# Minibinder variants against regulatory protein Spx from Rhodobacterales

Target sequence: MNHVYGIPNCTTVRKARKFMEAEGHEHAFTAFAKADDLPTLIRGWVERAGLETVLNARSATFQALDDVDKERAVADSAHAIALMSADPRLIKRPVLDTGAAVLTGFDEAAWRATL

Starting binder sequence: GEEEKKRNYEKIYEEIKKMIVEEKKIKSKQEAYRALYRLAKKYGVAKHIFKRYEEIMKRLKEILEKQ

Co-folded model of the target and the binder:
Amino acid sequence: MNHVYGIPNCTTVRKARKFMEAEGHEHAFTAFAKADDLPTLIRGWVERAGLETVLNARSATFQALDDVDKERAVADSAHAIALMSADPRLIKRPVLDTGAAVLTGFDEAAWRATL
Amino acid sequence: GEEEKKRNYEKIYEEIKKMIVEEKKIKSKQEAYRALYRLAKKYGVAKHIFKRYEEIMKRLKEILEKQ
Repeated sequence: MNHVYGIPNCTTVRKARKFMEAEGHEHAFTAFAKADDLPTLIRGWVERAGLETVLNARSATFQALDDVDKERAVADSAHAIALMSADPRLIKRPVLDTGAAVLTGFDEAAWRATL
Repeated sequence: GEEEKKRNYEKIYEEIKKMIVEEKKIKSKQEAYRALYRLAKKYGVAKHIFKRYEEIMKRLKEILEKQ
């Protein structure tokens, strides 16, 4: 079962979900803030796809963190997971989990190739 | 030391638990995780947080589900 995670009102997340529907790919959707166990999800995504795939380090939200938090987040996945659990805006969105693969951010060509 | 850090984590957990159960100030998992990060920074335990942070988040999740 394909599963999309993200922030419901985010334009990119809506665009990705419309793409899934238009292409005939059934999916479940879970908002990050409503996930049953967000920290465990994030840890799994980081382990499967790498921290750089999951952490939204170029976002305004990340750039607003103090220097110590920024430095640790990129150097230590445990700290990054703690930060992302506390503020899901720090997670690249959407997250597509197909069971076999984890993709982040919506790229139509990449999603079509994986689905 | 390690025993002092363990006591600090339990103190943070009890503060947040009180906010959830007694004070009714924290009503969602997201609010609890945010409070945990903020208090961990305040008490200087964030450097050693990996195993205990996830454990505390799991405990807080369970408390909220019982509310």

None of these binders has been made or assayed, and all structures and binding effects are predictions.

## Gln30→Tyr/Lys41→Asn/Glu54→Trp/Lys61→Arg

This candidate greatly underperforms the starting template in silico and cannot be placed reliably on the target. In the template, binder Lys41 forms salt bridges with target Asp66 and Asp69, and binder Glu54 pairs with target Arg43. Neutralizing these binder charges is a plausible cost, although the effects of the individual changes cannot be separated.

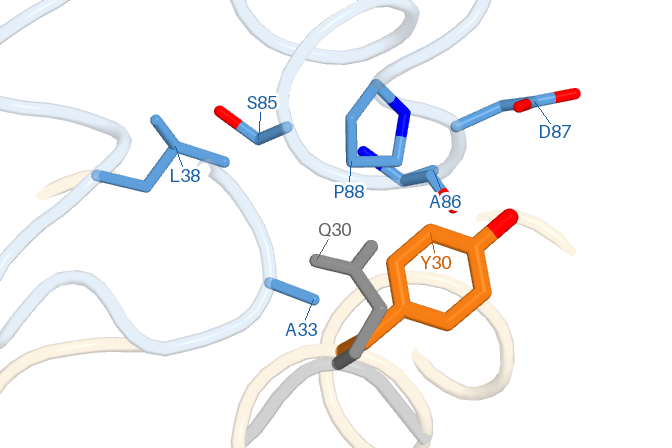
Gln30→Tyr overlaid on the template pose near target Ser85 and Pro88, with the old side chain gray, the new one orange and target residues blue. Here and below, any dashes link polar atoms that lie close in one sampled model; only those that persist from model to model count as bonds in the text.

## Tyr37→Phe/Ala46→Glu

The calculation strongly disfavors this pair and yields no dependable pose. Tyr37, on binder helix 2, hydrogen-bonds to target Asp69 and rests against target Ala82, Leu83 and Ala86. Phenylalanine keeps the ring but lacks the hydroxyl needed for that bond. Glutamate adds charge where binder Ala46 only grazes target Arg72 and His79.

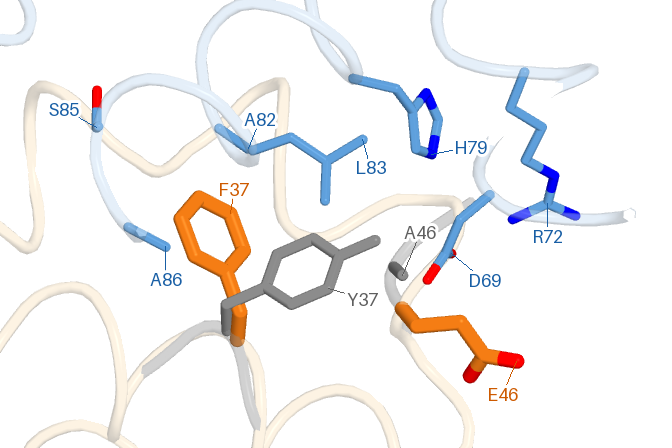
Tyr37→Phe/Ala46→Glu overlaid on the template pose, with target Asp69, Arg72 and His79.

## Lys29→Ile/Arg34→Leu

These changes are computed to be highly unfavorable, leaving the binder's position uncertain. Isoleucine cannot reproduce the hydrogen bond from binder Lys29 to the backbone of target Ala35. Binder Arg34 makes only glancing contact with target Ala86 and Asp87, so a leucine there may have little to bury against.

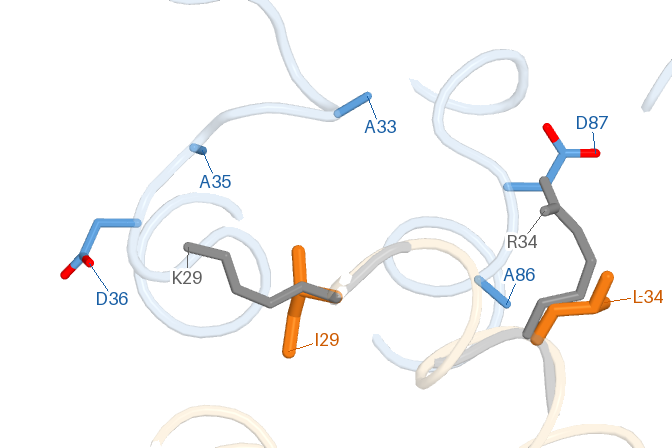
Lys29→Ile/Arg34→Leu overlaid on the template pose, with target Ala35, Ala86 and Asp87.

## Lys29→Tyr/Phe50→Glu

This candidate underperforms in silico by a wide margin, with no well-defined complex. Phe50, on binder helix 3, lies against target Ala78, and glutamate would bring an acid to that nonpolar contact, probably at a desolvation cost. The lysine that bonds to the backbone of target Ala35 is also removed.

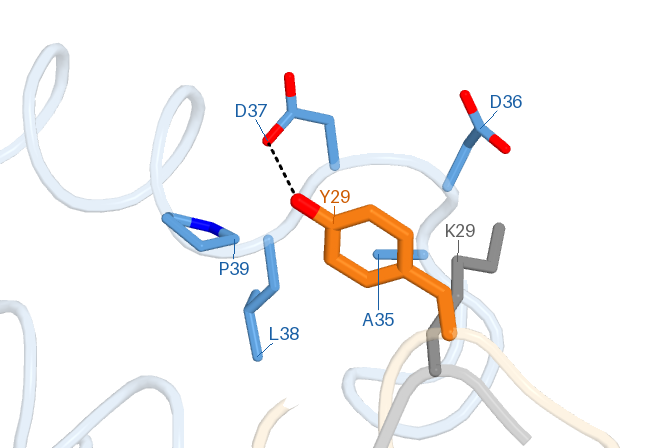
Lys29→Tyr beside target Ala35, Asp36 and Asp37.

## Tyr37→Phe/Lys41→Arg

Together, these conservative changes are strongly disfavored by the calculation, and no reliable pose emerges. Both binder positions contact target Asp69 in the template. Arginine preserves the positive charge, which makes the missing tyrosine hydroxyl a reasonable suspect, but the larger guanidinium group could also fit poorly.

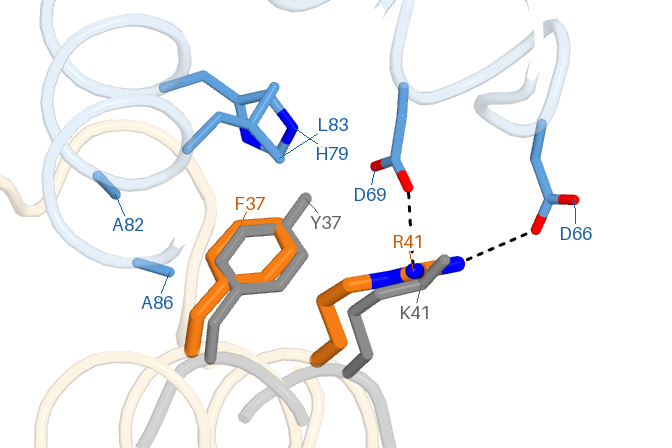
Tyr37→Phe/Lys41→Arg with target Asp66, Asp69 and Leu83.

## Gln30→Met/Lys47→Leu

The computed effect of this pair is very unfavorable, and the binding geometry is unresolved. Methionine gives up the hydrogen bond from binder Gln30 to the backbone of target Ser85. Binder Lys47 only brushes target Arg72, so its contacts say little about the size of the decline.

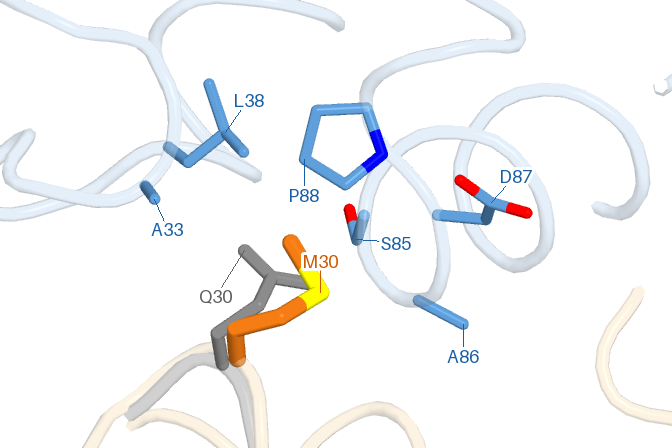
Gln30→Met overlaid on the template pose near target Ser85 and Pro88.

## Lys29→Asn/Arg34→Lys/Lys47→Asp/Glu65→Lys

This candidate outperforms the starting design in silico and becomes the template. Asp47, in the binder's loop, forms a salt bridge with target Arg72, though it also lies near the like-charged target Asp76. Binder Lys34 rests on target Ala86 and hydrogen-bonds to its backbone.

Glu65→Lys removes an acid from the vicinity of target Asp36 without adding a lasting contact, while binder Asn29 loses the bond to target Ala35. Better charge matching may explain the net gain, but no single change can be credited.

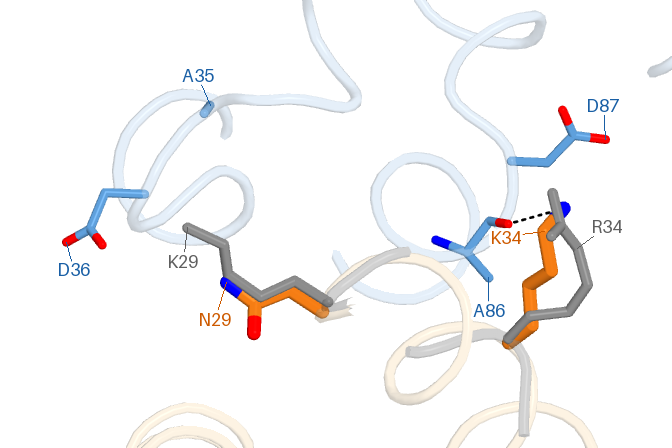
Lys29→Asn/Arg34→Lys with target Ala35, Asp36, Ala86 and Asp87.

## Lys34→Ser/Glu54→Leu

The calculation heavily disfavors these changes. Binder Glu54 hydrogen-bonds to target Thr40 and pairs with target Arg43, and leucine can do neither. Binder Ser34 scarcely reaches target Ala86. Elsewhere, the salt bridge from binder Asp47 to target Arg72 disappears, and new packing of binder Ile49 against target His79 and Ala82 apparently fails to compensate.

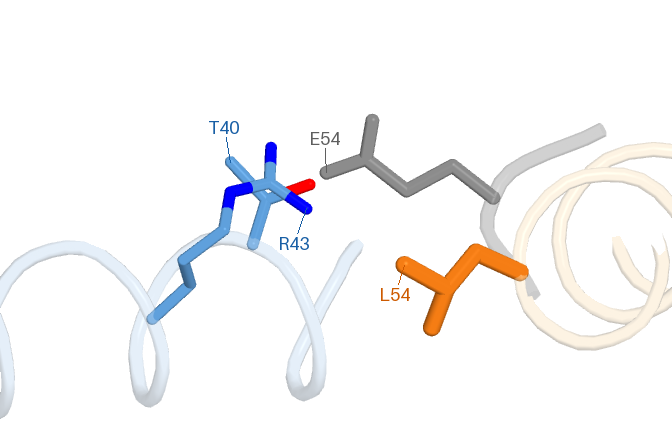
Glu54→Leu facing target Thr40 and Arg43.

## Asn29→Ser/Asp47→Gly/Tyr53→Lys/Lys61→Leu

In silico, this combination severely underperforms the template and has no trustworthy pose. It removes the binder's salt-bridge partners for target Arg72 and Asp37. It also puts a charge where binder Tyr53 covers target Pro39, Ala82 and Ser85, an uncharged patch that probably suits a ring better.

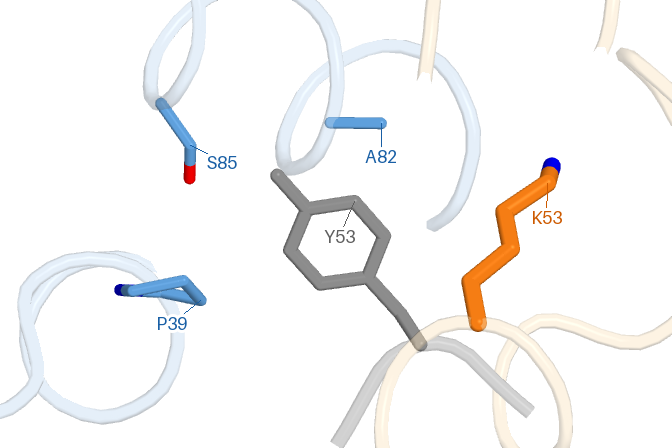
Tyr53→Lys overlaid on the template pose, with target Pro39, Ala82 and Ser85.

## Ala46→Leu/Asp47→Pro

These loop changes are computed to be favorable, and both are carried forward. Binder Leu46 packs against target His79, which alanine hardly reaches. Binder Pro47 gives up the salt bridge to target Arg72, but it also removes the acid near target Asp76 and may stiffen the loop.

Elsewhere, binder Tyr33 and Met57 gain contact with target Ala86 and Pro39, respectively. Binder Gln30 loses its bonds to the target backbone, and binder Lys34 eases off target Ala86. Improved nonpolar fit may outweigh these losses.

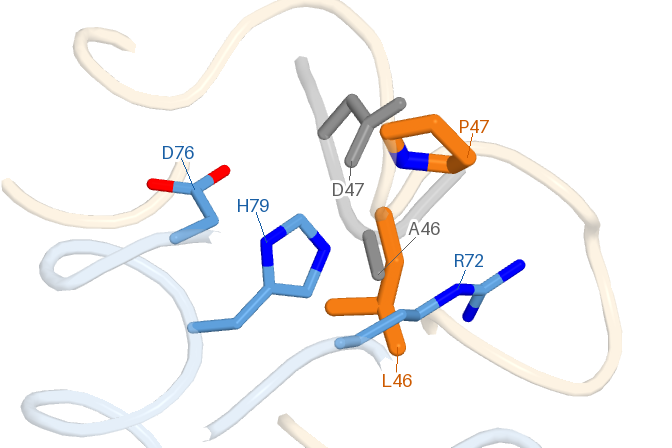
Ala46→Leu/Asp47→Pro with target Arg72, Asp76 and His79.

## Phe50→Met/Lys61→Arg

Favored by the calculation, this candidate becomes the template. Binder Met50 keeps the contact with target Ala78 and reaches target Ile81 in place of Ala82. Binder Arg61 retains the salt bridge to target Asp37, lies against that residue and adds a hydrogen bond to the backbone of target Asp36. Methionine's flexibility and arginine's broader hydrogen-bonding group could each contribute.

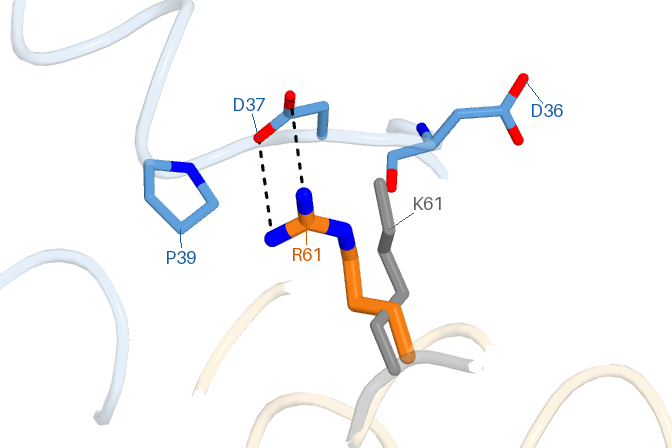
Lys61→Arg beside target Asp36, Asp37 and Pro39.

## Tyr37→Arg/Arg61→Asn

This pair underperforms the template in silico, and the binder adopts a different pose. Binder Tyr37 hydrogen-bonds to target Asp69 and His79 while packing against target Ala82 and Leu83; the arginine instead bonds to the backbone of target Ser85. Binder Asn61, shorter and neutral, keeps no stable contact with the target's acidic loop.

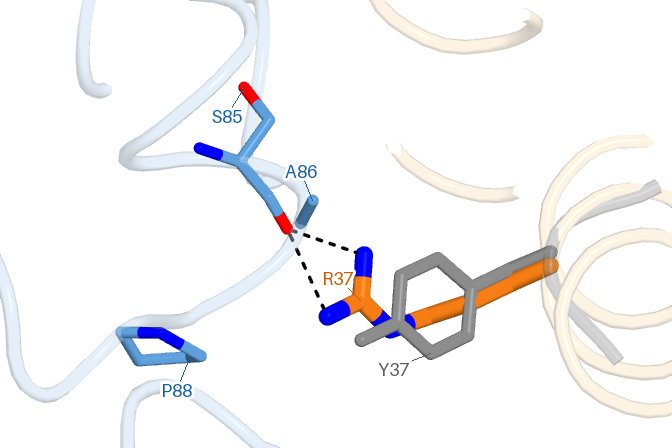
Tyr37→Arg near target Ser85, Ala86 and Pro88, with the template overlaid on the candidate's pose.

## Tyr33→Val/Pro47→Asn

These changes are computed to be markedly unfavorable, with no dependable placement of the binder. In the template, binder Tyr33 spans target Pro39, Ser85 and Ala86, and binder Pro47 now sits against target Ala78 and His79. Valine is probably too short to cover the first patch, and asparagine lacks proline's rigid ring.

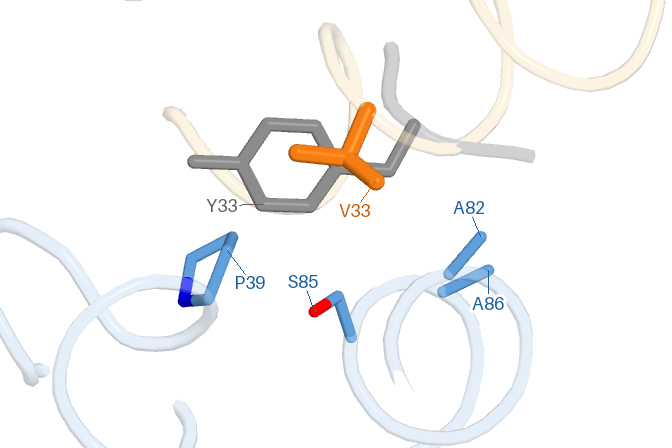
Tyr33→Val with target Pro39, Ser85 and Ala86.

## Gln30→Phe/Met50→Val

The calculation strongly disfavors this candidate, whose pose shifts. Binder residue 30 moves from target Pro88 to Pro39, Thr40 and Arg43, and binder residue 50 from target Ala78 and Ile81 to Leu83. Binder Tyr33, Tyr37 and Met57 lose their packing against target Ala86, Asp69 and Pro39, respectively, suggesting that the new contacts come at the expense of the central ones.

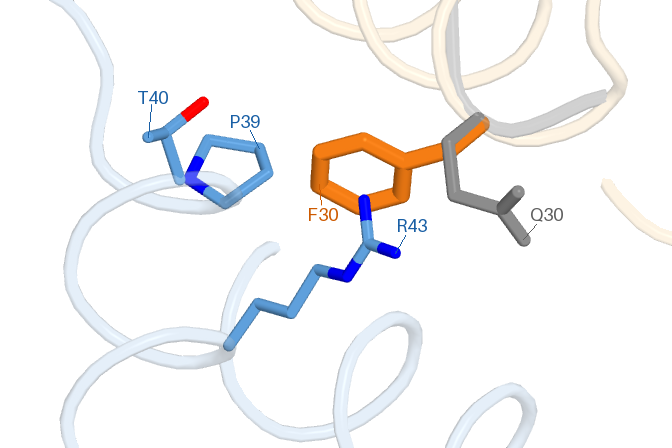
Gln30→Phe near target Pro39, Thr40 and Arg43, with the template overlaid on the candidate's pose.

## Lys34→Leu/Glu54→Ser

This pair greatly underperforms in silico. The binder sits differently, with its Leu34 against target Pro39 and Ala82 and its Ser54 just skimming target Arg89. The salt bridge to target Arg43 is gone. Every candidate that replaces binder Glu54 fares much worse, which suggests that the pairing matters, although each also carries other changes.

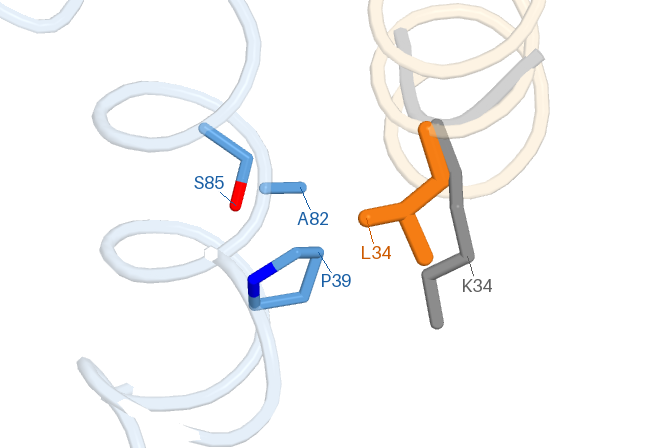
Lys34→Leu near target Pro39, Ala82 and Ser85, with the template overlaid on the candidate's pose.

## Asn29→Lys/Lys34→Arg/Tyr37→Phe/Arg61→Lys

This set is computed to be far less favorable than the template. In a shifted pose, binder Lys29 pairs with target Asp36 and binder Arg34 bonds to the backbone of target Ala33, but binder Lys61 has no persistent partner. Binder Phe37 leaves target Asp69 and His79 to lie across target Pro39, Ala82, Ser85 and Ala86. The tyrosine hydroxyl may therefore help hold the binder in register.

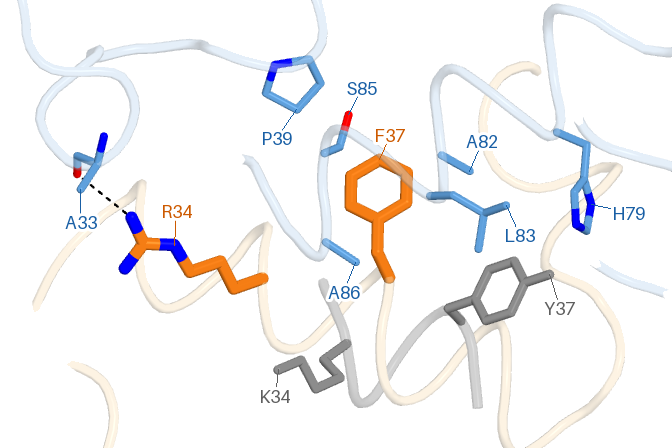
Lys34→Arg/Tyr37→Phe with target Ala33, Pro39, His79 and Ala82.

## Gln30→Trp/Tyr37→Ser

This candidate is heavily disfavored by the calculation and has no reliable pose. Serine keeps a hydroxyl, but it lacks the ring that meets target Ala82 and Leu83 and is probably too short to reach target Asp69 and His79. Tryptophan may also crowd the contact with target Pro88.

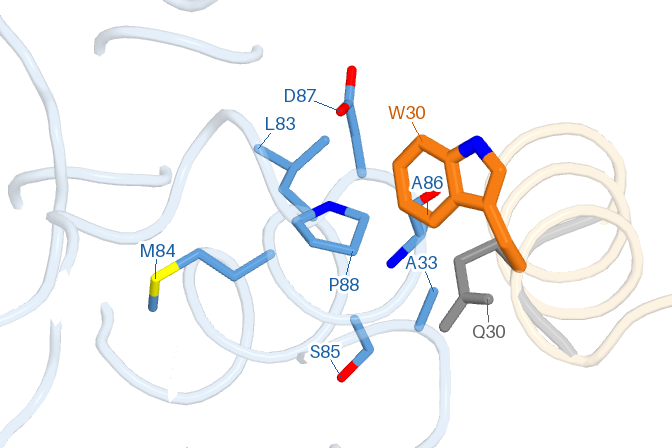
Gln30→Trp overlaid on the template pose near target Ser85 and Pro88.

## Final design and predicted preferences

The best design is the Phe50→Met/Lys61→Arg candidate, which far outperforms the start in silico. It also carries Lys29→Asn/Arg34→Lys/Ala46→Leu/Lys47→Pro/Glu65→Lys, and its interface is modelled with confidence.

Final binder sequence: GEEEKKRNYEKIYEEIKKMIVEEKKIKSNQEAYKALYRLAKKYGVLPHIMKRYEEIMKRLREILKKQ

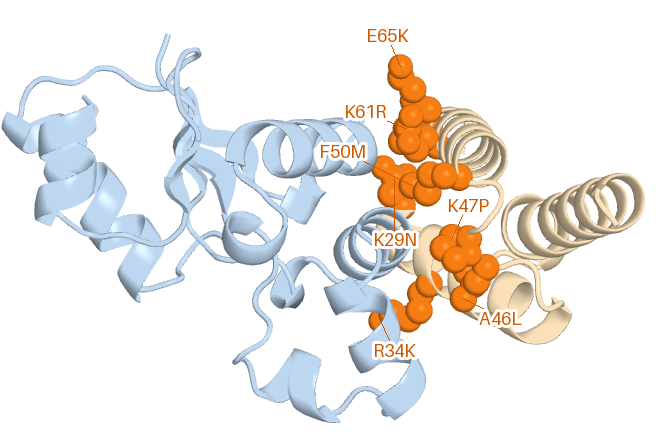
The final complex, with the target pale blue, the binder pale orange and side chains that differ from the start as orange spheres.

The predictions favor an aromatic and nonpolar center. Binder Tyr37 supplies a ring for target Ala82 and Leu83 and a hydroxyl for target Asp69 and His79. Binder Tyr33, Tyr53 and Met57 together cover target Pro39, Ala82, Ser85 and Ala86. Binder Pro47, introduced with Leu46, joins binder Met50 against target Ala78, His79 and Ile81, while binder Gln30 meets target Pro88.

Around this center, they favor complementary charges: binder Lys41 for target Asp66 and Asp69, binder Glu54 for target Arg43, and binder Arg61 for the target loop at Asp36 and Asp37.

They disfavor candidates that replace binder Tyr37, even with phenylalanine, or neutralize those charges. The same holds for shrinking binder Tyr33, charging binder position 50 or 53, and placing a large hydrophobic residue at binder position 30. Because every candidate combines changes, these preferences for individual positions remain inferences.